# Shaping a minibinder against an Aha1-like domain

The surface this binder covers combines a short stretch of strand, several loops and one side of a helix, with charged and hydrophobic side chains lying close together. It belongs to Activator of Hsp90 ATPase homologue 1/2-like C-terminal domain-containing protein.

Target sequence: MSEDRIESETLIAAPLERVWSLVAQPGFWVADKAGLPGTVAREGESMVARNSEHGDFPVRVEKVEPPTYLAYRWTSAFPGEELREDNSTLVEFTLTQEGEQTRLHVVESGFAALAGSQELRSQNRKDHSEGWPLELDALKTRAEQPSA

Starting minibinder, 94 residues: MSEEELEREYEREARRLLREARELFREYGLEEEFREVLYYAARGDKSKVFKLLMEGRRETGDERFDRLHMEFQRKRRPEWRFFRRVAREFLREL

Predicted structure:
Amino acid sequence: MSEDRIESETLIAAPLERVWSLVAQPGFWVADKAGLPGTVAREGESMVARNSEHGDFPVRVEKVEPPTYLAYRWTSAFPGEELREDNSTLVEFTLTQEGEQTRLHVVESGFAALAGSQELRSQNRKDHSEGWPLELDALKTRAEQPSA
Amino acid sequence: MSEEELEREYEREARRLLREARELFREYGLEEEFREVLYYAARGDKSKVFKLLMEGRRETGDERFDRLHMEFQRKRRPEWRFFRRVAREFLREL
Repeated sequence: MSEDRIESETLIAAPLERVWSLVAQPGFWVADKAGLPGTVAREGESMVARNSEHGDFPVRVEKVEPPTYLAYRWTSAFPGEELREDNSTLVEFTLTQEGEQTRLHVVESGFAALAGSQELRSQNRKDHSEGWPLELDALKTRAEQPSA
Repeated sequence: MSEEELEREYEREARRLLREARELFREYGLEEEFREVLYYAARGDKSKVFKLLMEGRRETGDERFDRLHMEFQRKRRPEWRFFRRVAREFLREL
């Protein structure tokens, strides 16, 4: 369990629906964030998220329960490959309203089942464990700004 | 570290990694696949570079391809500018 999943969370000074509108766009987490379309992903939808820094990541939306839960799979360590079960991890976001704030919690899992060496799998997990707080902070910053 | 020192470090690292890749591909007789790595690296097409490294891993079973993949994946935009430059130099030598 501990090696197969990672999690992070943050508390955001913004309404639940505002936070959801950003969270439910998988491109926010995977693609370059400029020019996001603002539409919530649909359950079963497939897309390729373009990230100028890291490459192209196929994404498949597994579950959407507005406004509190999103799950998607993506080719975590294998940009440029078609999405498979052995080259993807599952990302799950849960939103909870806490007074005037929104708690955002993320879990990523499935690292142990990834193809490749154990070193590659462990490094991928470690990189994502260190990266999620930064990604959550980026969403927090955007959500706490006035809407354009 | 000064900007000039940092850029020299980025160039050295790019050369080191591309040489390491060249030797690994050569060891398995995959020279044409390495030419493709250089072609896409010179164009900044990271996804194609990563895909070629993972194809090498699958064909050979050699975990050094995983290590190279990890090294290239960790490089960010400033460093990739030098990868593109060095890859073009390597292509001219072939």

Each round makes one or two substitutions in the current lead, the best design so far. All structures and shifts in binding described here come from computation, not measurement.

## Helices 2 and 3 and the loop after helix 4

What do R57→S and R58→K do together in the binder's helix 3? The starting design cannot be placed reliably on the target, so neither arginine has known partners. Predicted affinity decreases. The variant's position is also uncertain, leaving no contacts to explain the result, and the start remains the current lead.

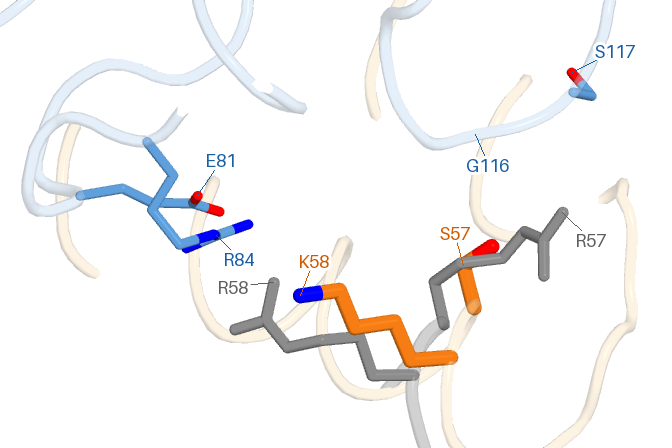
R57→S and R58→K near target E81, R84, G116 and S117, with old side chains gray, new ones orange and target residues blue. Here and below, any dashes link polar atoms that lie close in one sampled model; some don't hold up in repeat predictions, and the text doesn't count them.

How does R76→H fare in the binder's loop after helix 4? Again, the arginine has no contacts that can be trusted. The substitution is expected to hurt and is dropped. Histidine is shorter and mostly uncharged, but without a dependable structure the cause stays open.

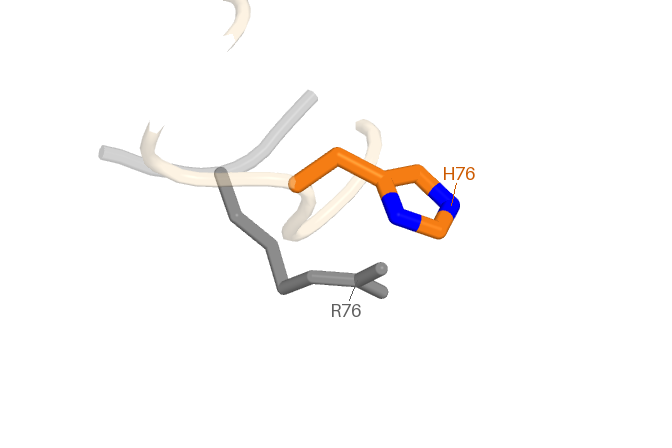
R76→H, with the old binder laid onto the new pose and no target residue near enough to draw.

What about R57→Y alone, where the arginine's partners are likewise unknown? Computed binding goes up sharply, and this variant becomes the current lead. The binder now has a defined position, with Y57 lying against target G116 and S117. Glycine leaves its backbone exposed, which probably gives a flat ring a good place to rest.

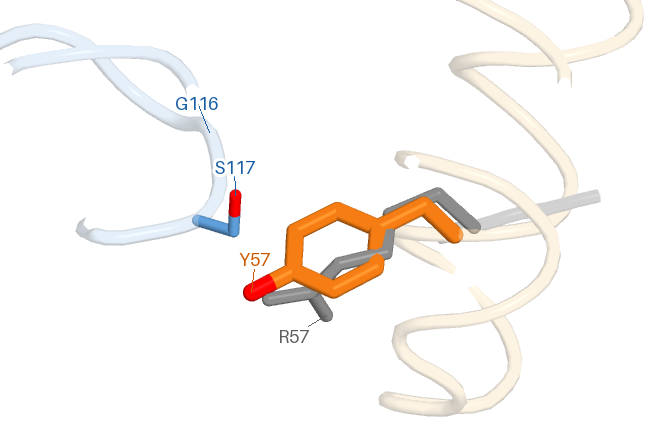
R57→Y beside target G116 and S117.

Does it matter if A42→E in helix 2 is paired with K48→R in helix 3? Neither original residue touches the target consistently. Predicted affinity stays about level, so the pair is not kept. The new side chains also lack steady contacts, and a salt bridge that appears between binder R77 and target E53 brings no evident net benefit.

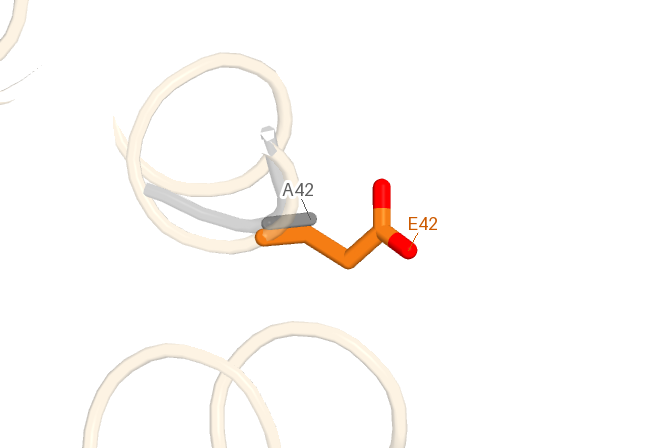
A42→E, with no target residue near enough to draw.

What follows from R76→F? In the current lead, this arginine only grazes target E53. Computed binding goes down steeply, and the variant, whose placement is uncertain, is set aside. Both rings tried here fare worse than arginine, so its charge or flexibility may matter, though so light a contact hardly explains the size of the loss.

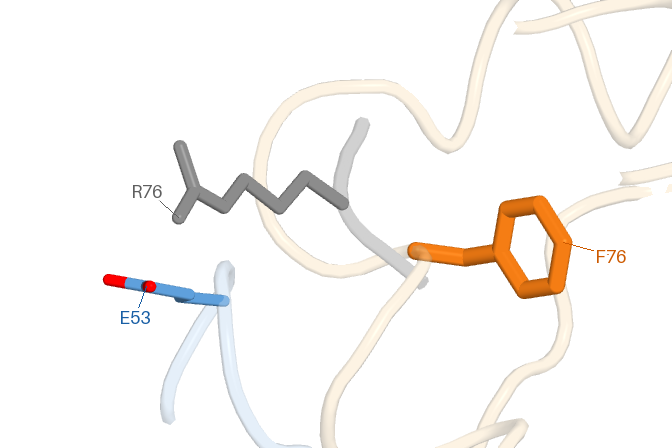
R76→F next to target E53.

How does the design respond to Y57→Q? The tyrosine rests on target G116 and S117. Predicted affinity decreases greatly, so Y57 stays. With glutamine the binder has no clear position, plausibly because a flexible polar chain cannot supply the ring's broad face.

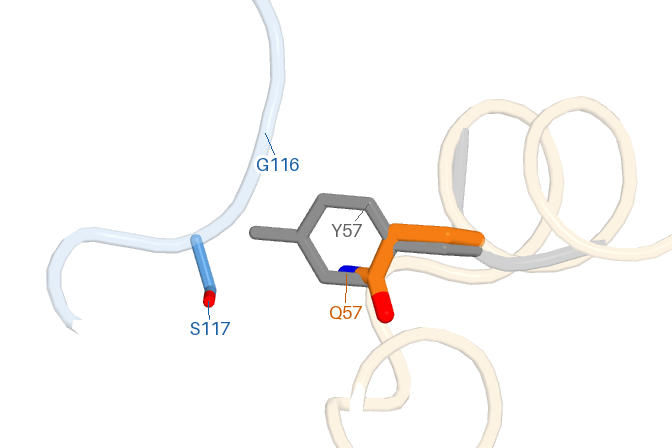
Y57→Q near target G116 and S117, with the variant laid onto the earlier design's pose.

## Helix 4 and its neighbours

What happens with M70→F in helix 4? The methionine sits against E119 and L120 on the target's helix. This substitution is expected to help, and it joins Y57 in the current lead. F70 keeps the contact with target L120 and trades E119 for Q123 and N124, suggesting that a rigid ring covers this side of the helix better.

Other contacts shift too and may contribute. Binder R58 and D66 gain salt bridges to target D86 and R121, respectively, and binder H69 meets target F78. Meanwhile, binder Y57 loses touch with target S117, and hydrogen bonds disappear from binder R58 to the target's A115 backbone and from binder D66 to target S117.

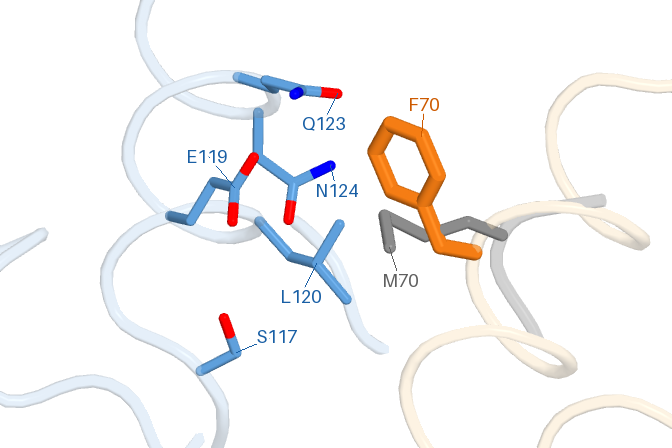
M70→F among target S117, E119, L120, Q123 and N124.

What comes of combining F50→L in helix 3 with E63→W in helix 4? Binder F50 leans on target P79, while binder E63 just brushes target S117. Predicted affinity decreases markedly, and the pair is discarded. No reliable complex emerges. Losing a favorable contact between ring and proline could be responsible, as could the bulk of tryptophan.

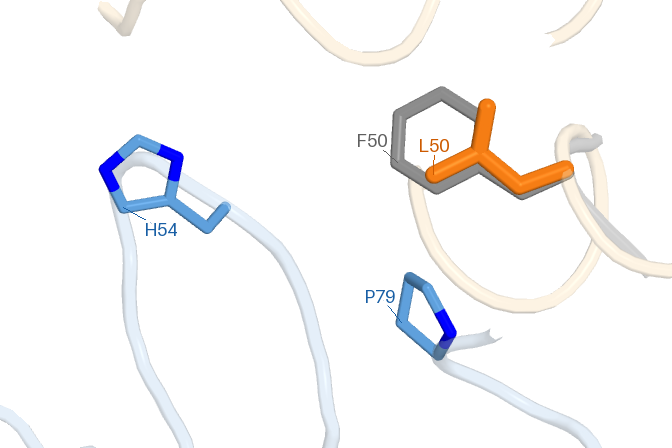
F50→L near target H54 and P79.

Where do D66→N and Q73→M, both in helix 4, take the design? Binder D66 hydrogen-bonds to the target's S117 backbone, touches its L120 and forms a salt bridge with its R121. Binder Q73 hydrogen-bonds to the target's A77 backbone and lies against its P79.

Computed binding goes far down, so neither substitution is retained. The new contacts are uncertain. Asparagine lacks the charge for the salt bridge and methionine lacks the amide for the hydrogen bond, so either loss might contribute.

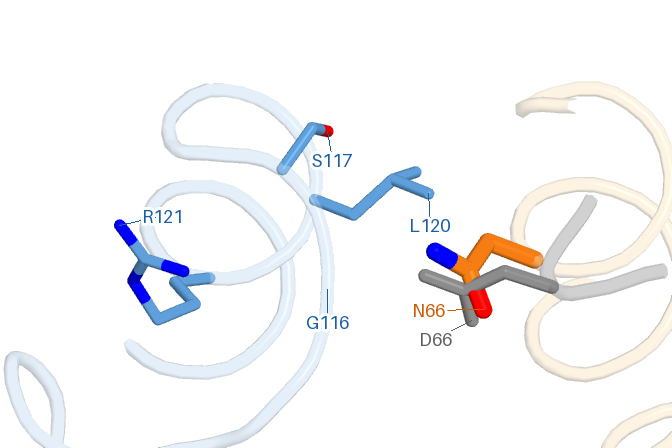
D66→N with target G116, S117, L120 and R121.

## Facing the target's loops

What is the effect of R58→Y in helix 3 together with R77→N in helix 5? Binder R58 forms salt bridges with target E81 and D86 but sits near the like charge of target R84. Binder R77 has a backbone hydrogen bond with target E53. Predicted affinity increases, and both substitutions enter the current lead.

Y58 lies against target E81 and R84 and hydrogen-bonds to both. N77 keeps the backbone bond, adding another hydrogen bond and close contact with target E53. Neutral tyrosine may suit a patch of mixed charge, and compact asparagine may fit the glutamate better, but their contributions cannot be separated.

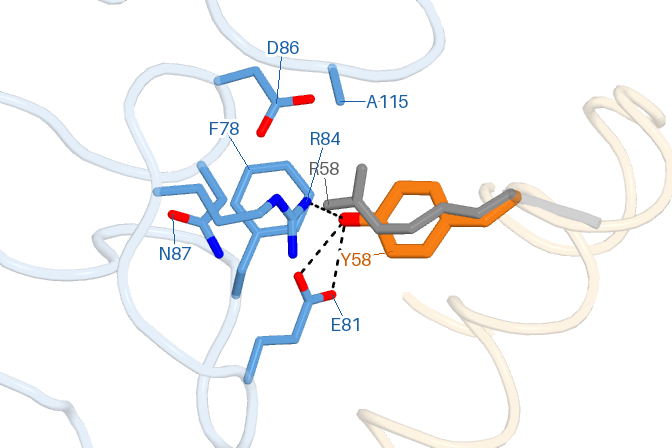
R58→Y among target F78, E81, R84, D86, N87 and A115.

How does Y57→R, which restores the starting residue, play out in this setting? The tyrosine now contacts target G116. The reversal is expected to hurt badly and is not adopted. The binder loses its defined placement, which supports the idea that this spot prefers a ring to a flexible polar chain.

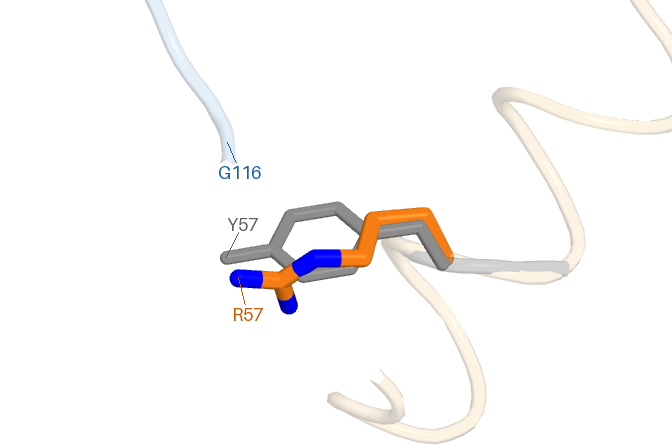
Y57→R by target G116, with the variant laid onto the earlier design's pose.

What does K51→Y do in helix 3? The lysine lies against target G80. Computed binding goes down heavily, and the current lead stands. The variant cannot be positioned with any certainty. A ring may fit poorly here, so a nearby glycine is not enough reason to choose tyrosine.

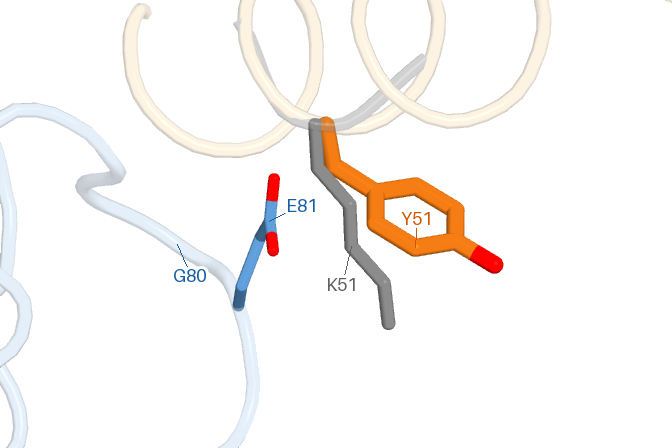
K51→Y near target G80 and E81, with the variant laid onto the earlier design's pose.

And what if K51→A shortens that same lysine beside target G80? Predicted affinity decreases by a wide margin, so K51 is kept. No trustworthy arrangement is found for this variant. Since large and small replacements both lose, crowding alone is an unlikely explanation, and lysine's slender reach or positive charge probably matters.

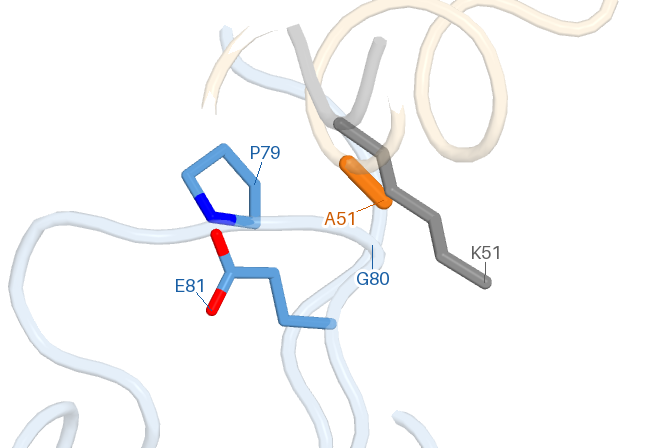
K51→A beside target P79, G80 and E81.

How do Y58→N in helix 3 and H69→I in helix 4 work out together? Binder Y58 touches and hydrogen-bonds to target E81 and R84, and binder H69 rests against target F78. The pair is expected to hurt severely and is left behind. The binder's position becomes unclear. Asparagine may be too short to reach both partners, or branched isoleucine may sit poorly against the target's ring.

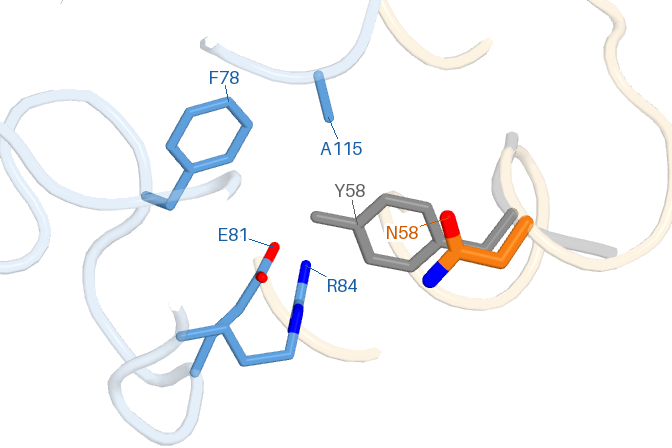
Y58→N near target F78, E81, R84 and A115, with the variant laid onto the earlier design's pose.

What does Q73→F bring to helix 4? The glutamine hydrogen-bonds to the target's A77 backbone and contacts its P79. Computed binding goes down sharply, so Q73 remains. The variant has no dependable placement. Phenylalanine, like the methionine tried earlier, cannot replace the amide's hydrogen bond, and its bulk may add strain.

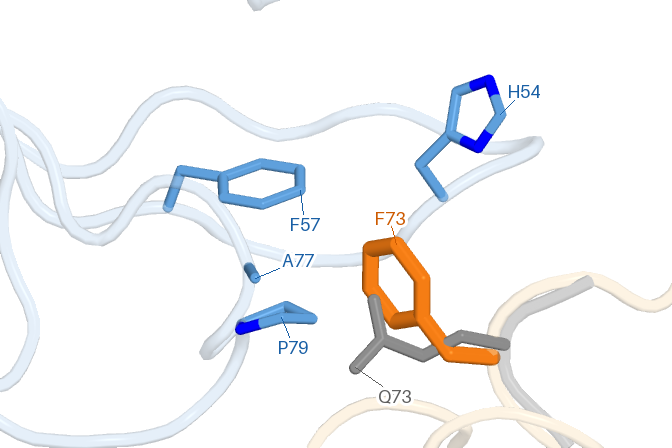
Q73→F near target H54, F57, A77 and P79, with the variant laid onto the earlier design's pose.

## The whole interface

The best design overall carries R57→Y, R58→Y, M70→F and R77→N. Its predicted binding is far better than the start's, and its interface is modelled with confidence.

Final sequence: MSEEELEREYEREARRLLREARELFREYGLEEEFREVLYYAARGDKSKVFKLLMEGYYETGDERFDRLHFEFQRKRNPEWRFFRRVAREFLREL

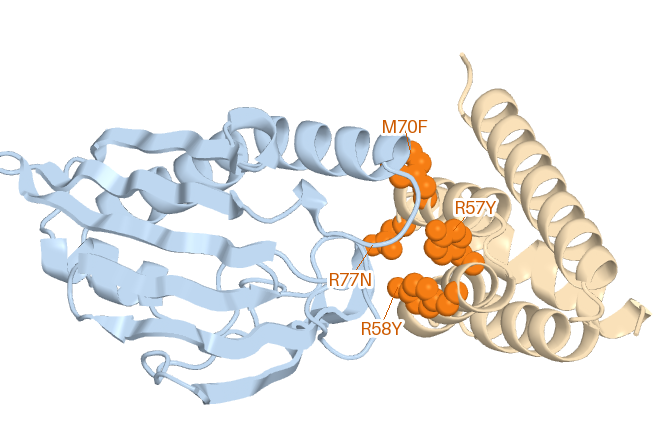
The final complex, with the target pale blue, the binder pale orange and side chains that differ from the start shown as orange spheres.

On binder helix 3, the predictions favor a flat ring at position 57, against target G116, and lysine at 51, beside target G80. Binder F50 and M54 supply hydrophobic contacts to target P79 and F78, though neither is tested alone. Neutral hydrogen-bonding side chains are favored as a pair at 58 and at 77 in helix 5: tyrosine for target E81 and R84, and asparagine for target E53.

On binder helix 4, they favor an aromatic ring at 70, over target L120, Q123 and N124, and an amide at 73 for the target's A77 backbone. Complementary charges complete the modelled interface, with binder D66, R67 and R74 pairing with target R121, E119 and D127, respectively.

The predictions argue against flexible polar residues at binder position 57, tyrosine or alanine at 51, nonpolar side chains at 73, and histidine or phenylalanine in place of arginine at 76.